The starting design was a 70-residue minibinder that sat against a bacterial ASCH domain-containing protein, holding on mainly through its first helix and first strand. Nothing here was measured in a lab: all structures and binding effects are computed predictions.

Target sequence: MKRIQFVSDPLVEQIIEGKKTASVAKVGEVEHDEDEYNSALVVGEYYAVYDSQFIHKCTIRIAAMELCRWNAIPERLWRGETNASAEEFKQDHLDYFHNPPEDFEFIAYYFELTEIVNSACVGYSNLT

Starting binder: MIRRYEIMRLLYLLWQYNKETEIGSITLYAPEDSDPSVELIASVTDRGGEVRRLDVNGRTPEEILAFIRQ

The predicted pose of the binder on its target:
Amino acid sequence: MKRIQFVSDPLVEQIIEGKKTASVAKVGEVEHDEDEYNSALVVGEYYAVYDSQFIHKCTIRIAAMELCRWNAIPERLWRGETNASAEEFKQDHLDYFHNPPEDFEFIAYYFELTEIVNSACVGYSNLT
Amino acid sequence: MIRRYEIMRLLYLLWQYNKETEIGSITLYAPEDSDPSVELIASVTDRGGEVRRLDVNGRTPEEILAFIRQ
Repeated sequence: MKRIQFVSDPLVEQIIEGKKTASVAKVGEVEHDEDEYNSALVVGEYYAVYDSQFIHKCTIRIAAMELCRWNAIPERLWRGETNASAEEFKQDHLDYFHNPPEDFEFIAYYFELTEIVNSACVGYSNLT
Repeated sequence: MIRRYEIMRLLYLLWQYNKETEIGSITLYAPEDSDPSVELIASVTDRGGEVRRLDVNGRTPEEILAFIRQ
């Protein structure tokens, strides 16, 4: 199974809660595996989602990809990123895209949750 | 032969063409099934809001380009 790792655990929780349904990629990163936990992004395929501790938390299916410009953020994208506006989306992604120009091009990918891994005892039940 | 992950590269090249044409947006999606080898749709919306769709499976790059250039 292909893999995606999110370094921010709140993002994984948002996916599990059904709130996060979209994410972004740089154009050059879509077509090639980056490492063991970040597979190439392909429409229609399933991905094991890993958290910051490399624990498999859920599975998603990538349903669509959209070519985007920084000056025209789709509503589907900023809603799927749990933002309230395109401006909030842009503010949240400034560091990731290194303060991009207004005509900067990137890829949105859209996904649906297909499985939640029943390993909850790993994170919470072991804390004392 | 065009592989599935190369389709996104093709659409990106057509997107760069959009800087010189009336193409407003391009989306690639798989309608119902997790297997894009069955059906994989390129959806193109022009600046006027007209939407065109093509199943890109089994199509050559030239056919996809001709569809976009309509």

The binder's strand paired with a target strand, with Ile26, Leu28 and Ala30 making backbone hydrogen bonds to target Leu67, Met65 and Ala63. Along the binder's helix, Met8, Tyr12 and Trp15 gathered around target Leu67, while Arg9 rested on target Glu31. Each mutant was built on the baseline, the best design up to that point, and compared with it.

## Mutant 1: Leu28 to Phe, Pro36 to Val

With binder Leu28 changed to Phe and Pro36 to Val, computed binding went down sharply. Leu28 had packed against target Val43 from within the paired strand, whereas Pro36, in a loop, only grazed target Gly44. The mutant could not be placed reliably. A rigid ring may have crowded the strand pairing, but losing proline could also have loosened the loop.

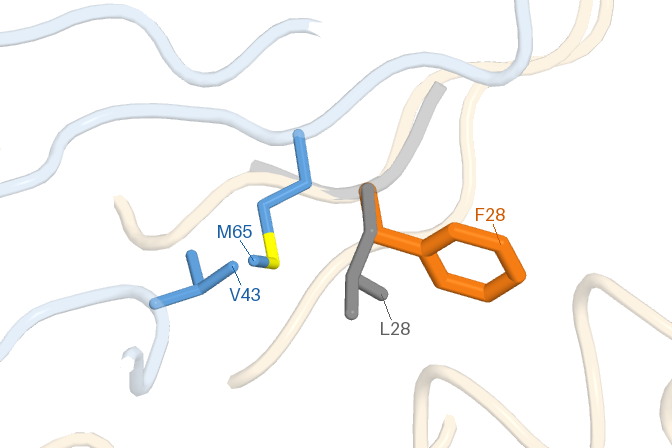
Binder Leu28 to Phe beside target Val43 and Met65, with the old side chain gray, the new one orange and target residues blue. The close-ups each come from a single predicted structure, whose polar contacts are dashed; the text follows the consensus of the predictions, so the two can differ.

## Mutant 2: Leu11 to Asn

Changing binder Leu11 to Asn made the modelled interaction much weaker. This helix residue had only brushed target Leu67, yet without it no dependable binding arrangement emerged. A small polar amide probably suited these greasy surroundings poorly.

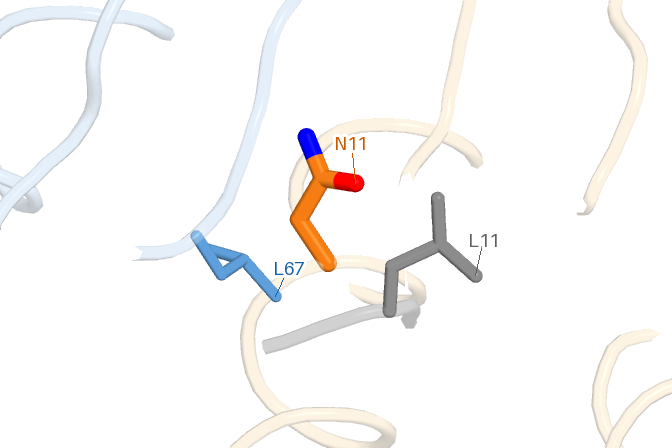
Binder Leu11 to Asn near target Leu67, with the mutant overlaid on the baseline pose.

## Mutant 3: Thr27 to Lys, Ser34 to Leu

The binder substitutions Thr27 to Lys and Ser34 to Leu were predicted to diminish binding greatly. Thr27 had lain lightly along target Ala64, Met65 and Glu66, and loop residue Ser34 just reached target Arg61. Both replacements added bulk where small polar groups had been, but the mutant's position was too uncertain to show what went wrong.

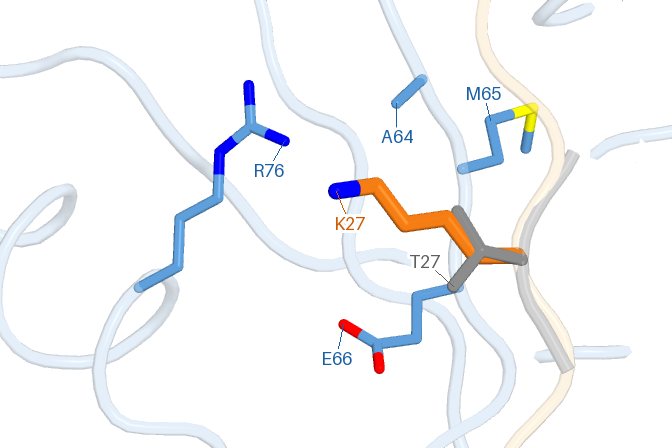
Binder Thr27 to Lys with target Ala64, Met65, Glu66 and Arg76.

## Mutant 4: Lys19 to Ala

When binder Lys19 became Ala, the modelled interface deteriorated badly. The lysine, late in the helix, had made glancing contact with target Arg69 and Glu105, and the mutant found no convincing pose. Its positive charge may have helped beside Glu105, although such light contact hardly explains so large a loss.

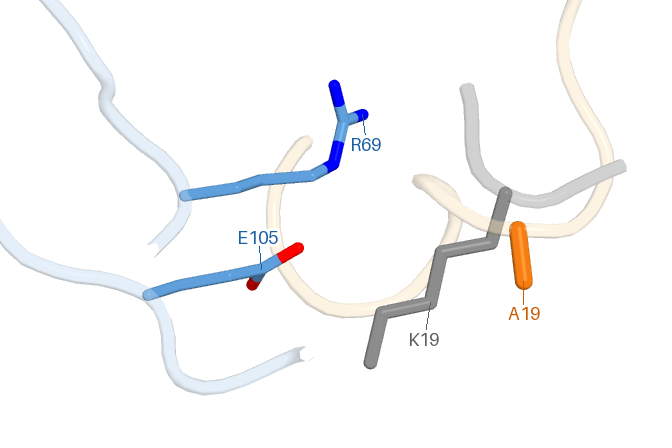
Binder Lys19 to Ala near target Arg69 and Glu105.

## Mutant 5: Arg9 to Tyr

Replacing binder Arg9 with Tyr lowered computed binding. The tyrosine still leaned on target Glu31, but a neutral ring cannot complement an acid as arginine can, which may account for the drop. On the binder's strand, Ile26 also stopped packing against target Leu67.

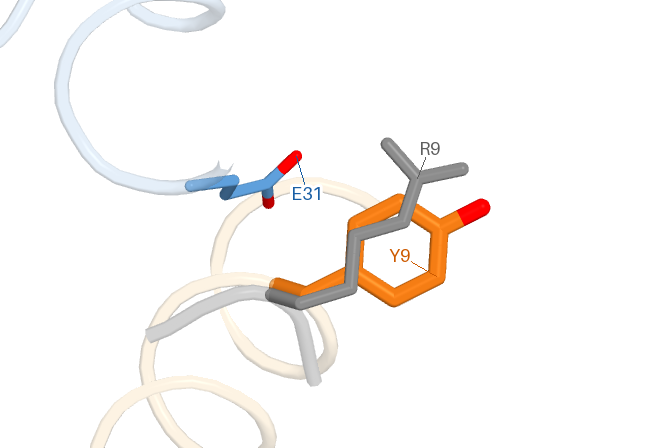
Binder Arg9 to Tyr beside target Glu31.

## Mutant 6: Thr27 to Lys

Binder Thr27 to Lys, this time alone, weakened the modelled interaction. The longer side chain settled against target Glu66 but brought its charge near target Arg76, a likely source of repulsion. Binder Arg9 lost its contact with target Glu31, and binder Ala30 its hydrogen bond to target Arg61. The decline was milder than in mutant 3, suggesting that Leu34 had added to the damage there.

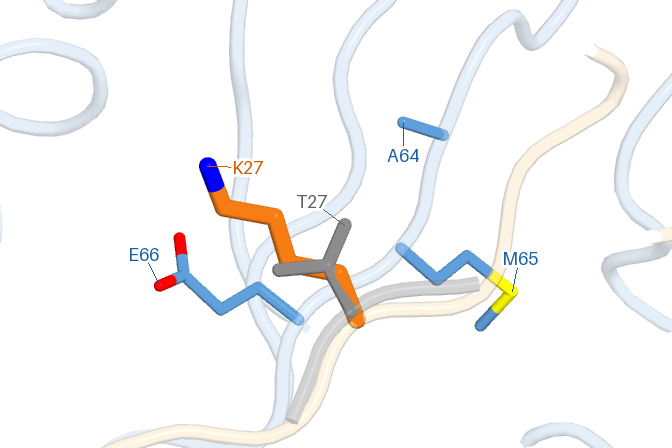
Binder Thr27 to Lys alongside target Ala64, Met65 and Glu66.

## Mutant 7: Met8 to Leu, Glu32 to Ile

After binder Met8 was changed to Leu and Glu32 to Ile, computed binding fell steeply. Met8 had nestled against target Met65 and Leu67, while loop residue Glu32 skimmed target Arg61. No trustworthy pose remained. Branched leucine may have fitted less well than flexible methionine, or the acid near Arg61 may have been missed.

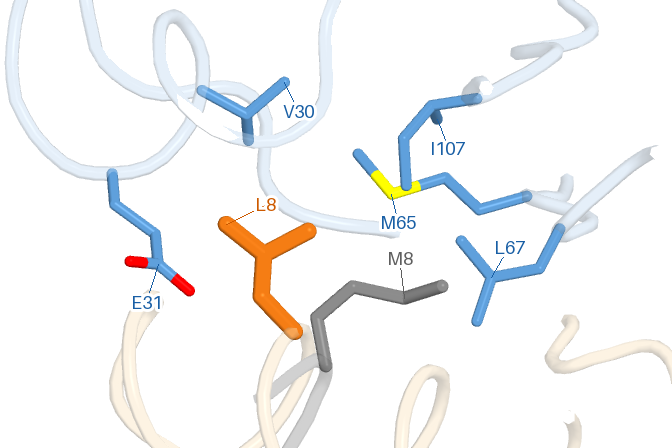
Binder Met8 to Leu among target Val30, Glu31, Met65, Leu67 and Ile107.

## Mutant 8: Arg4 to His, Ile26 to Phe

Swapping binder Arg4 for His and Ile26 for Phe was predicted to diminish binding. Arg4 had made faint contact with target Val42 and Glu45, and Ile26 had both hydrogen-bonded to and packed against target Leu67. With the mutant's placement in doubt, the lost charge and the bulkier strand residue were both plausible causes.

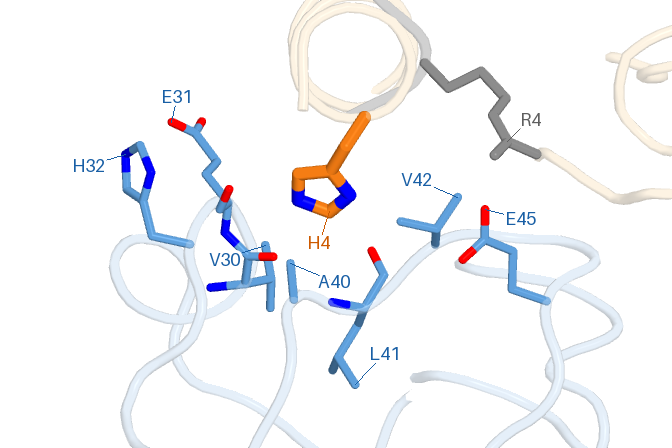
Binder Arg4 to His, with nearby target residues including Glu31, Val42 and Glu45.

## Mutant 9: Ser34 to His

The modelled interface deteriorated when binder Ser34 became His. Both residues only skirted target Arg61, so the contacts offered no explanation. Taken with mutant 3, the result hinted that this loop preferred a small side chain.

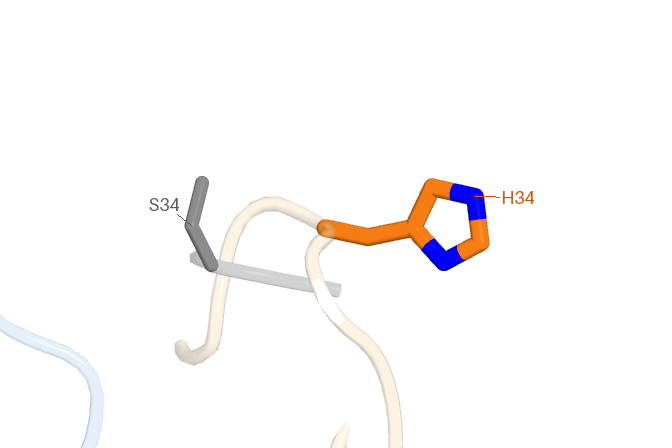
Binder Ser34 to His, with the baseline overlaid on the new pose and no target residue close enough to draw.

## Mutant 10: Arg4 to Tyr

Binder Arg4 to Tyr left the modelled interaction far weaker. The light contacts with target Val42 and Glu45 gave way to an unresolved pose. Both this mutant and mutant 8 replaced the arginine with a ring, so a long, positive side chain near Glu45 seemed to matter.

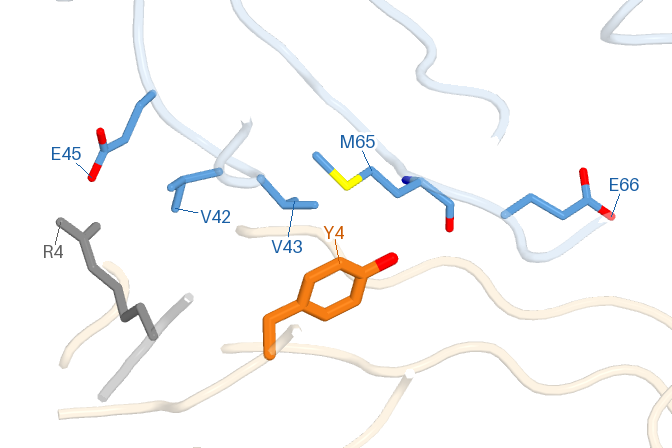
Binder Arg4 to Tyr near target Val42, Val43 and Glu45, with the mutant overlaid on the baseline pose.

## Mutant 11: Trp15 to Glu, Gln16 to Lys

Changing binder Trp15 to Glu and Gln16 to Lys sent computed binding down a long way. Trp15 had covered target Leu67, Arg69 and Glu105, the last of which Gln16 also brushed. The mutant could not be docked with any certainty. Uncovering Leu67 while placing an acid near Glu105 may have been costly, though Lys16 could have contributed.

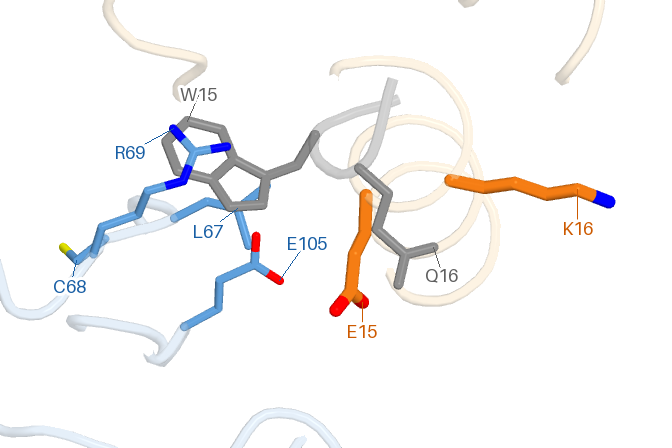
Binder Trp15 to Glu and Gln16 to Lys near target Leu67, Cys68, Arg69 and Glu105, with the mutant overlaid on the baseline pose.

## Mutant 12: Leu14 to Ala

Changing binder Leu14 to Ala was predicted to boost binding. Neither residue kept in contact with the target, so the benefit was presumably indirect. Alanine favors helices, and its small size may have let this one settle differently. This mutant became the baseline, the first to displace the starting design.

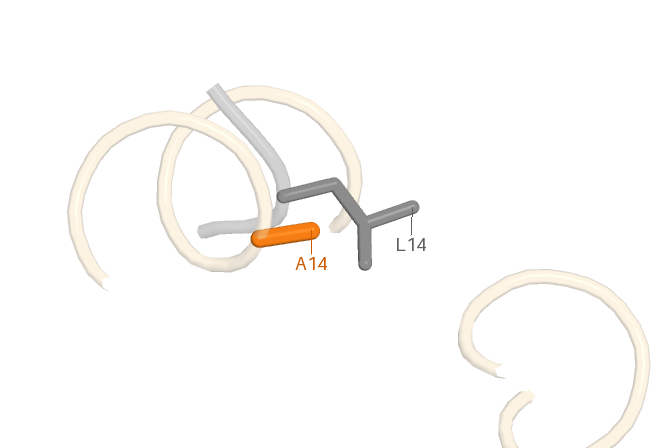
Binder Leu14 to Ala, with no target residue near enough to show.

## Mutant 13: Asn18 to Phe, Ala30 to Ile

With binder Asn18 changed to Phe and Ala30 to Ile, the modelled interface improved. Position 18 made no lasting target contact before or after. Ile30 kept the backbone bond to target Ala63 and gave up the one to Arg61, but now packed against target Val43 and Gly44. Binder Glu32 also no longer sat close to the like-charged target Glu112.

A branched hydrophobic residue suits both a strand and a valine neighbor, though neither substitution was tested alone. Both were carried forward.

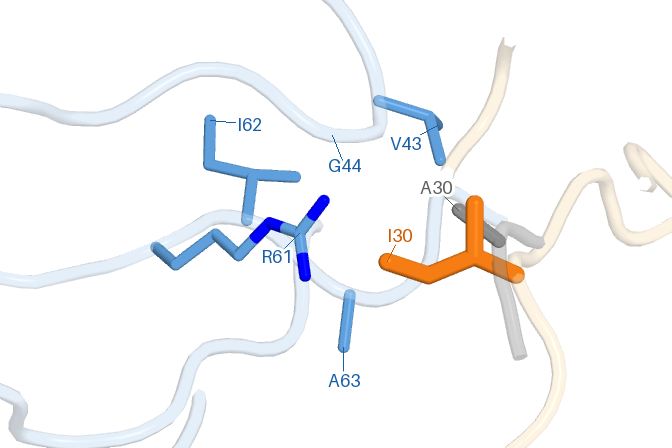
Binder Ala30 to Ile with target Val43, Gly44, Arg61, Ile62 and Ala63.

## Mutant 14: Leu11 to Val, Gly24 to Arg

Binder Leu11 to Val together with Gly24 to Arg made the modelled interaction much weaker. Position 11 still only grazed target Leu67, as position 24 did target Arg69, but binder Ile26 lost its packing on Leu67. Valine is shorter than leucine and less comfortable in a helix, while Arg24 put one positive charge near another. Either could have hurt.

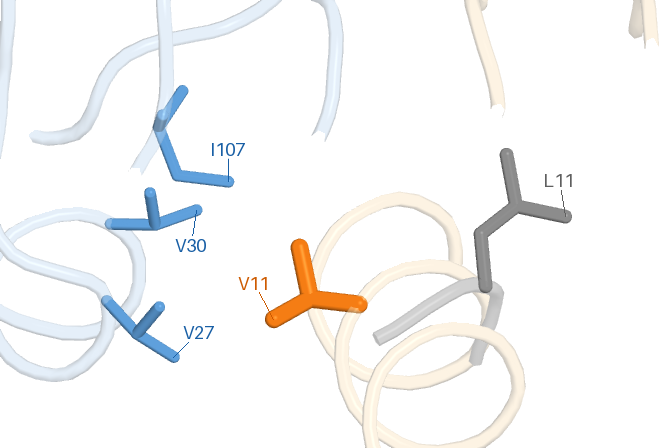
Binder Leu11 to Val near target Val27, Val30 and Ile107, with the baseline overlaid on the new pose.

## Mutant 15: Tyr12 to Lys, Lys19 to Arg

Computed binding went down when binder Tyr12 became Lys and Lys19 became Arg. Lys12 retained the tyrosine's packing on target Val27 and Leu67, but traded its packing and hydrogen bond with target Glu105 for a salt bridge to Glu31. Binder Arg9 meanwhile lost its own bridge to that acid. Arg19 paired with target Glu105 but also approached target Arg69. Each new salt bridge thus came with an apparent cost.

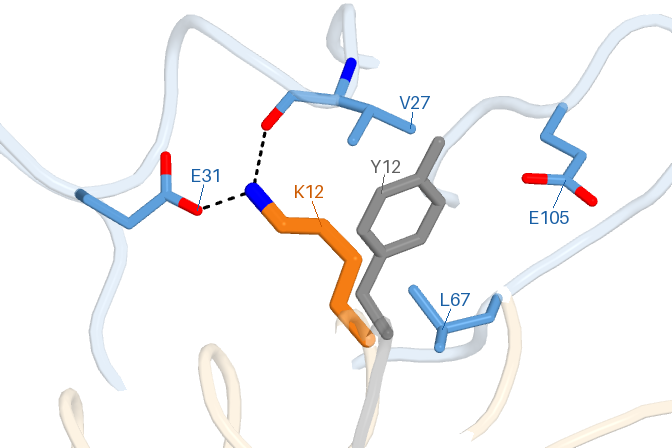
Binder Tyr12 to Lys among target Val27, Glu31, Leu67 and Glu105.

## Mutant 16: Leu11 to Trp, Trp15 to Gln

Changing binder Leu11 to Trp and Trp15 to Gln made the modelled interaction stronger. Where leucine had scarcely reached target Leu67, Trp11 spread across Met65, Glu66, Leu67 and Ile107. Gln15 gave up the old ring's contacts with target Cys68, Arg69 and Glu105, stayed on Leu67, and added packing on Val27 and a hydrogen bond to the Gly28 backbone.

The pose shifted too. Binder Met8 moved from target Met65 and Leu67 to Val42, and binder Arg9 left target Glu31. Binder Arg4 came to rest on target Glu45, albeit near the positive target Lys2.

Moving the large ring a turn along the helix probably covered the hydrophobic patch better, consistent with the poor showing of the smaller Asn and Val at position 11. The substitutions were tested only together, and both entered the baseline.

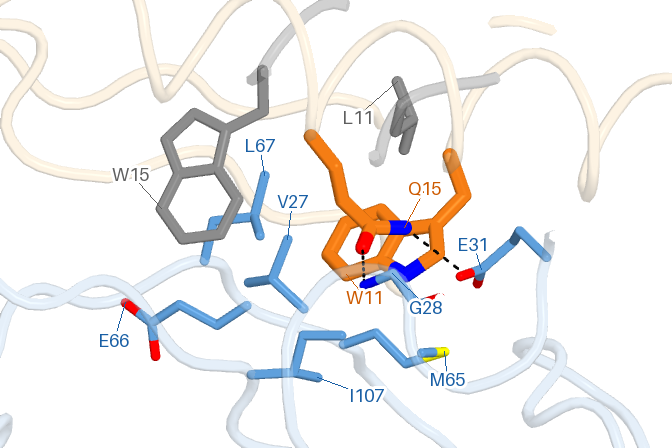
Binder Leu11 to Trp and Trp15 to Gln near target Val27, Gly28, Met65, Leu67 and Ile107, with the baseline overlaid on the new pose.

## Mutant 17: Leu28 to Met, Asp35 to Thr

On changing binder Leu28 to Met and Asp35 to Thr, the modelled interface deteriorated severely. Met28 kept the backbone bond to target Met65 and added packing on target Val43, while position 35 stayed clear of the target. These contacts did not explain the loss, and the baseline was retained.

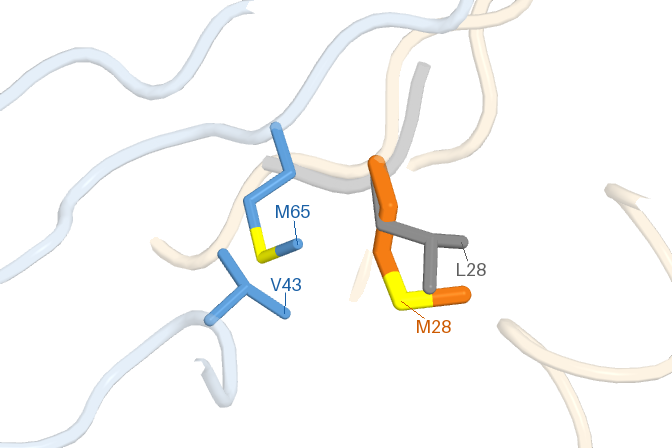
Binder Leu28 to Met beside target Val43 and Met65.

## What the predictions favor

The best design was mutant 16, which carried Leu11 to Trp, Leu14 to Ala, Trp15 to Gln, Asn18 to Phe and Ala30 to Ile. Its interface was modelled with confidence, and its computed binding was far above that of the start.

Final binder: MIRRYEIMRLWYLAQQYFKETEIGSITLYIPEDSDPSVELIASVTDRGGEVRRLDVNGRTPEEILAFIRQ

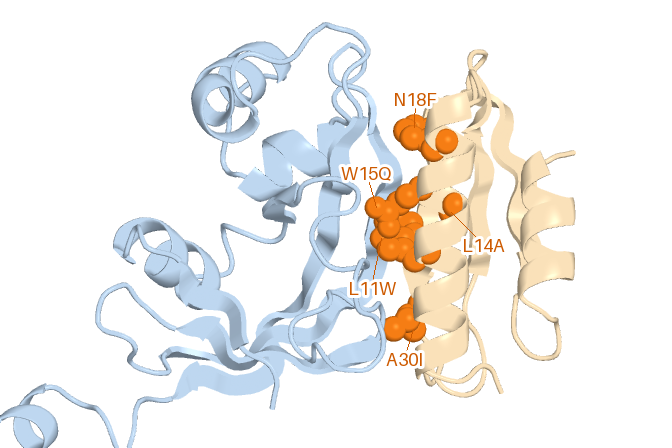
The final complex, with the target pale blue, the binder pale orange and side chains that differ from the start as orange spheres.

For this target, the predictions favor a strand that pairs with Ala63, Met65 and Leu67, backed by a helix that covers the neighboring hydrophobic surface. In the final binder, Ile26 packed on target Leu67 and Ile30 on target Val43 and Gly44. The helix supplied a large aromatic, Trp11, over target Met65, Leu67 and Ile107, and a neutral hydrogen-bonding residue, Gln15, by target Gly28. Binder Phe18, initially out of contact, now lay on target Leu67, Cys68, Arg69 and Glu105, where Trp15 had been.

Around that center, the predictions favor positive residues beside target acids, with binder Arg4 bridging to Glu45 and Lys19 resting on Glu105, along with small residues at binder positions 14 and 34. They disfavor shrinking position 11, removing the charge at 4 or 19, and placing lysine at 27 near target Arg76. More tentatively, since these changes came only in pairs, they argue against an acid at binder position 15, extra positive charge near target Arg69, and replacing binder Leu28.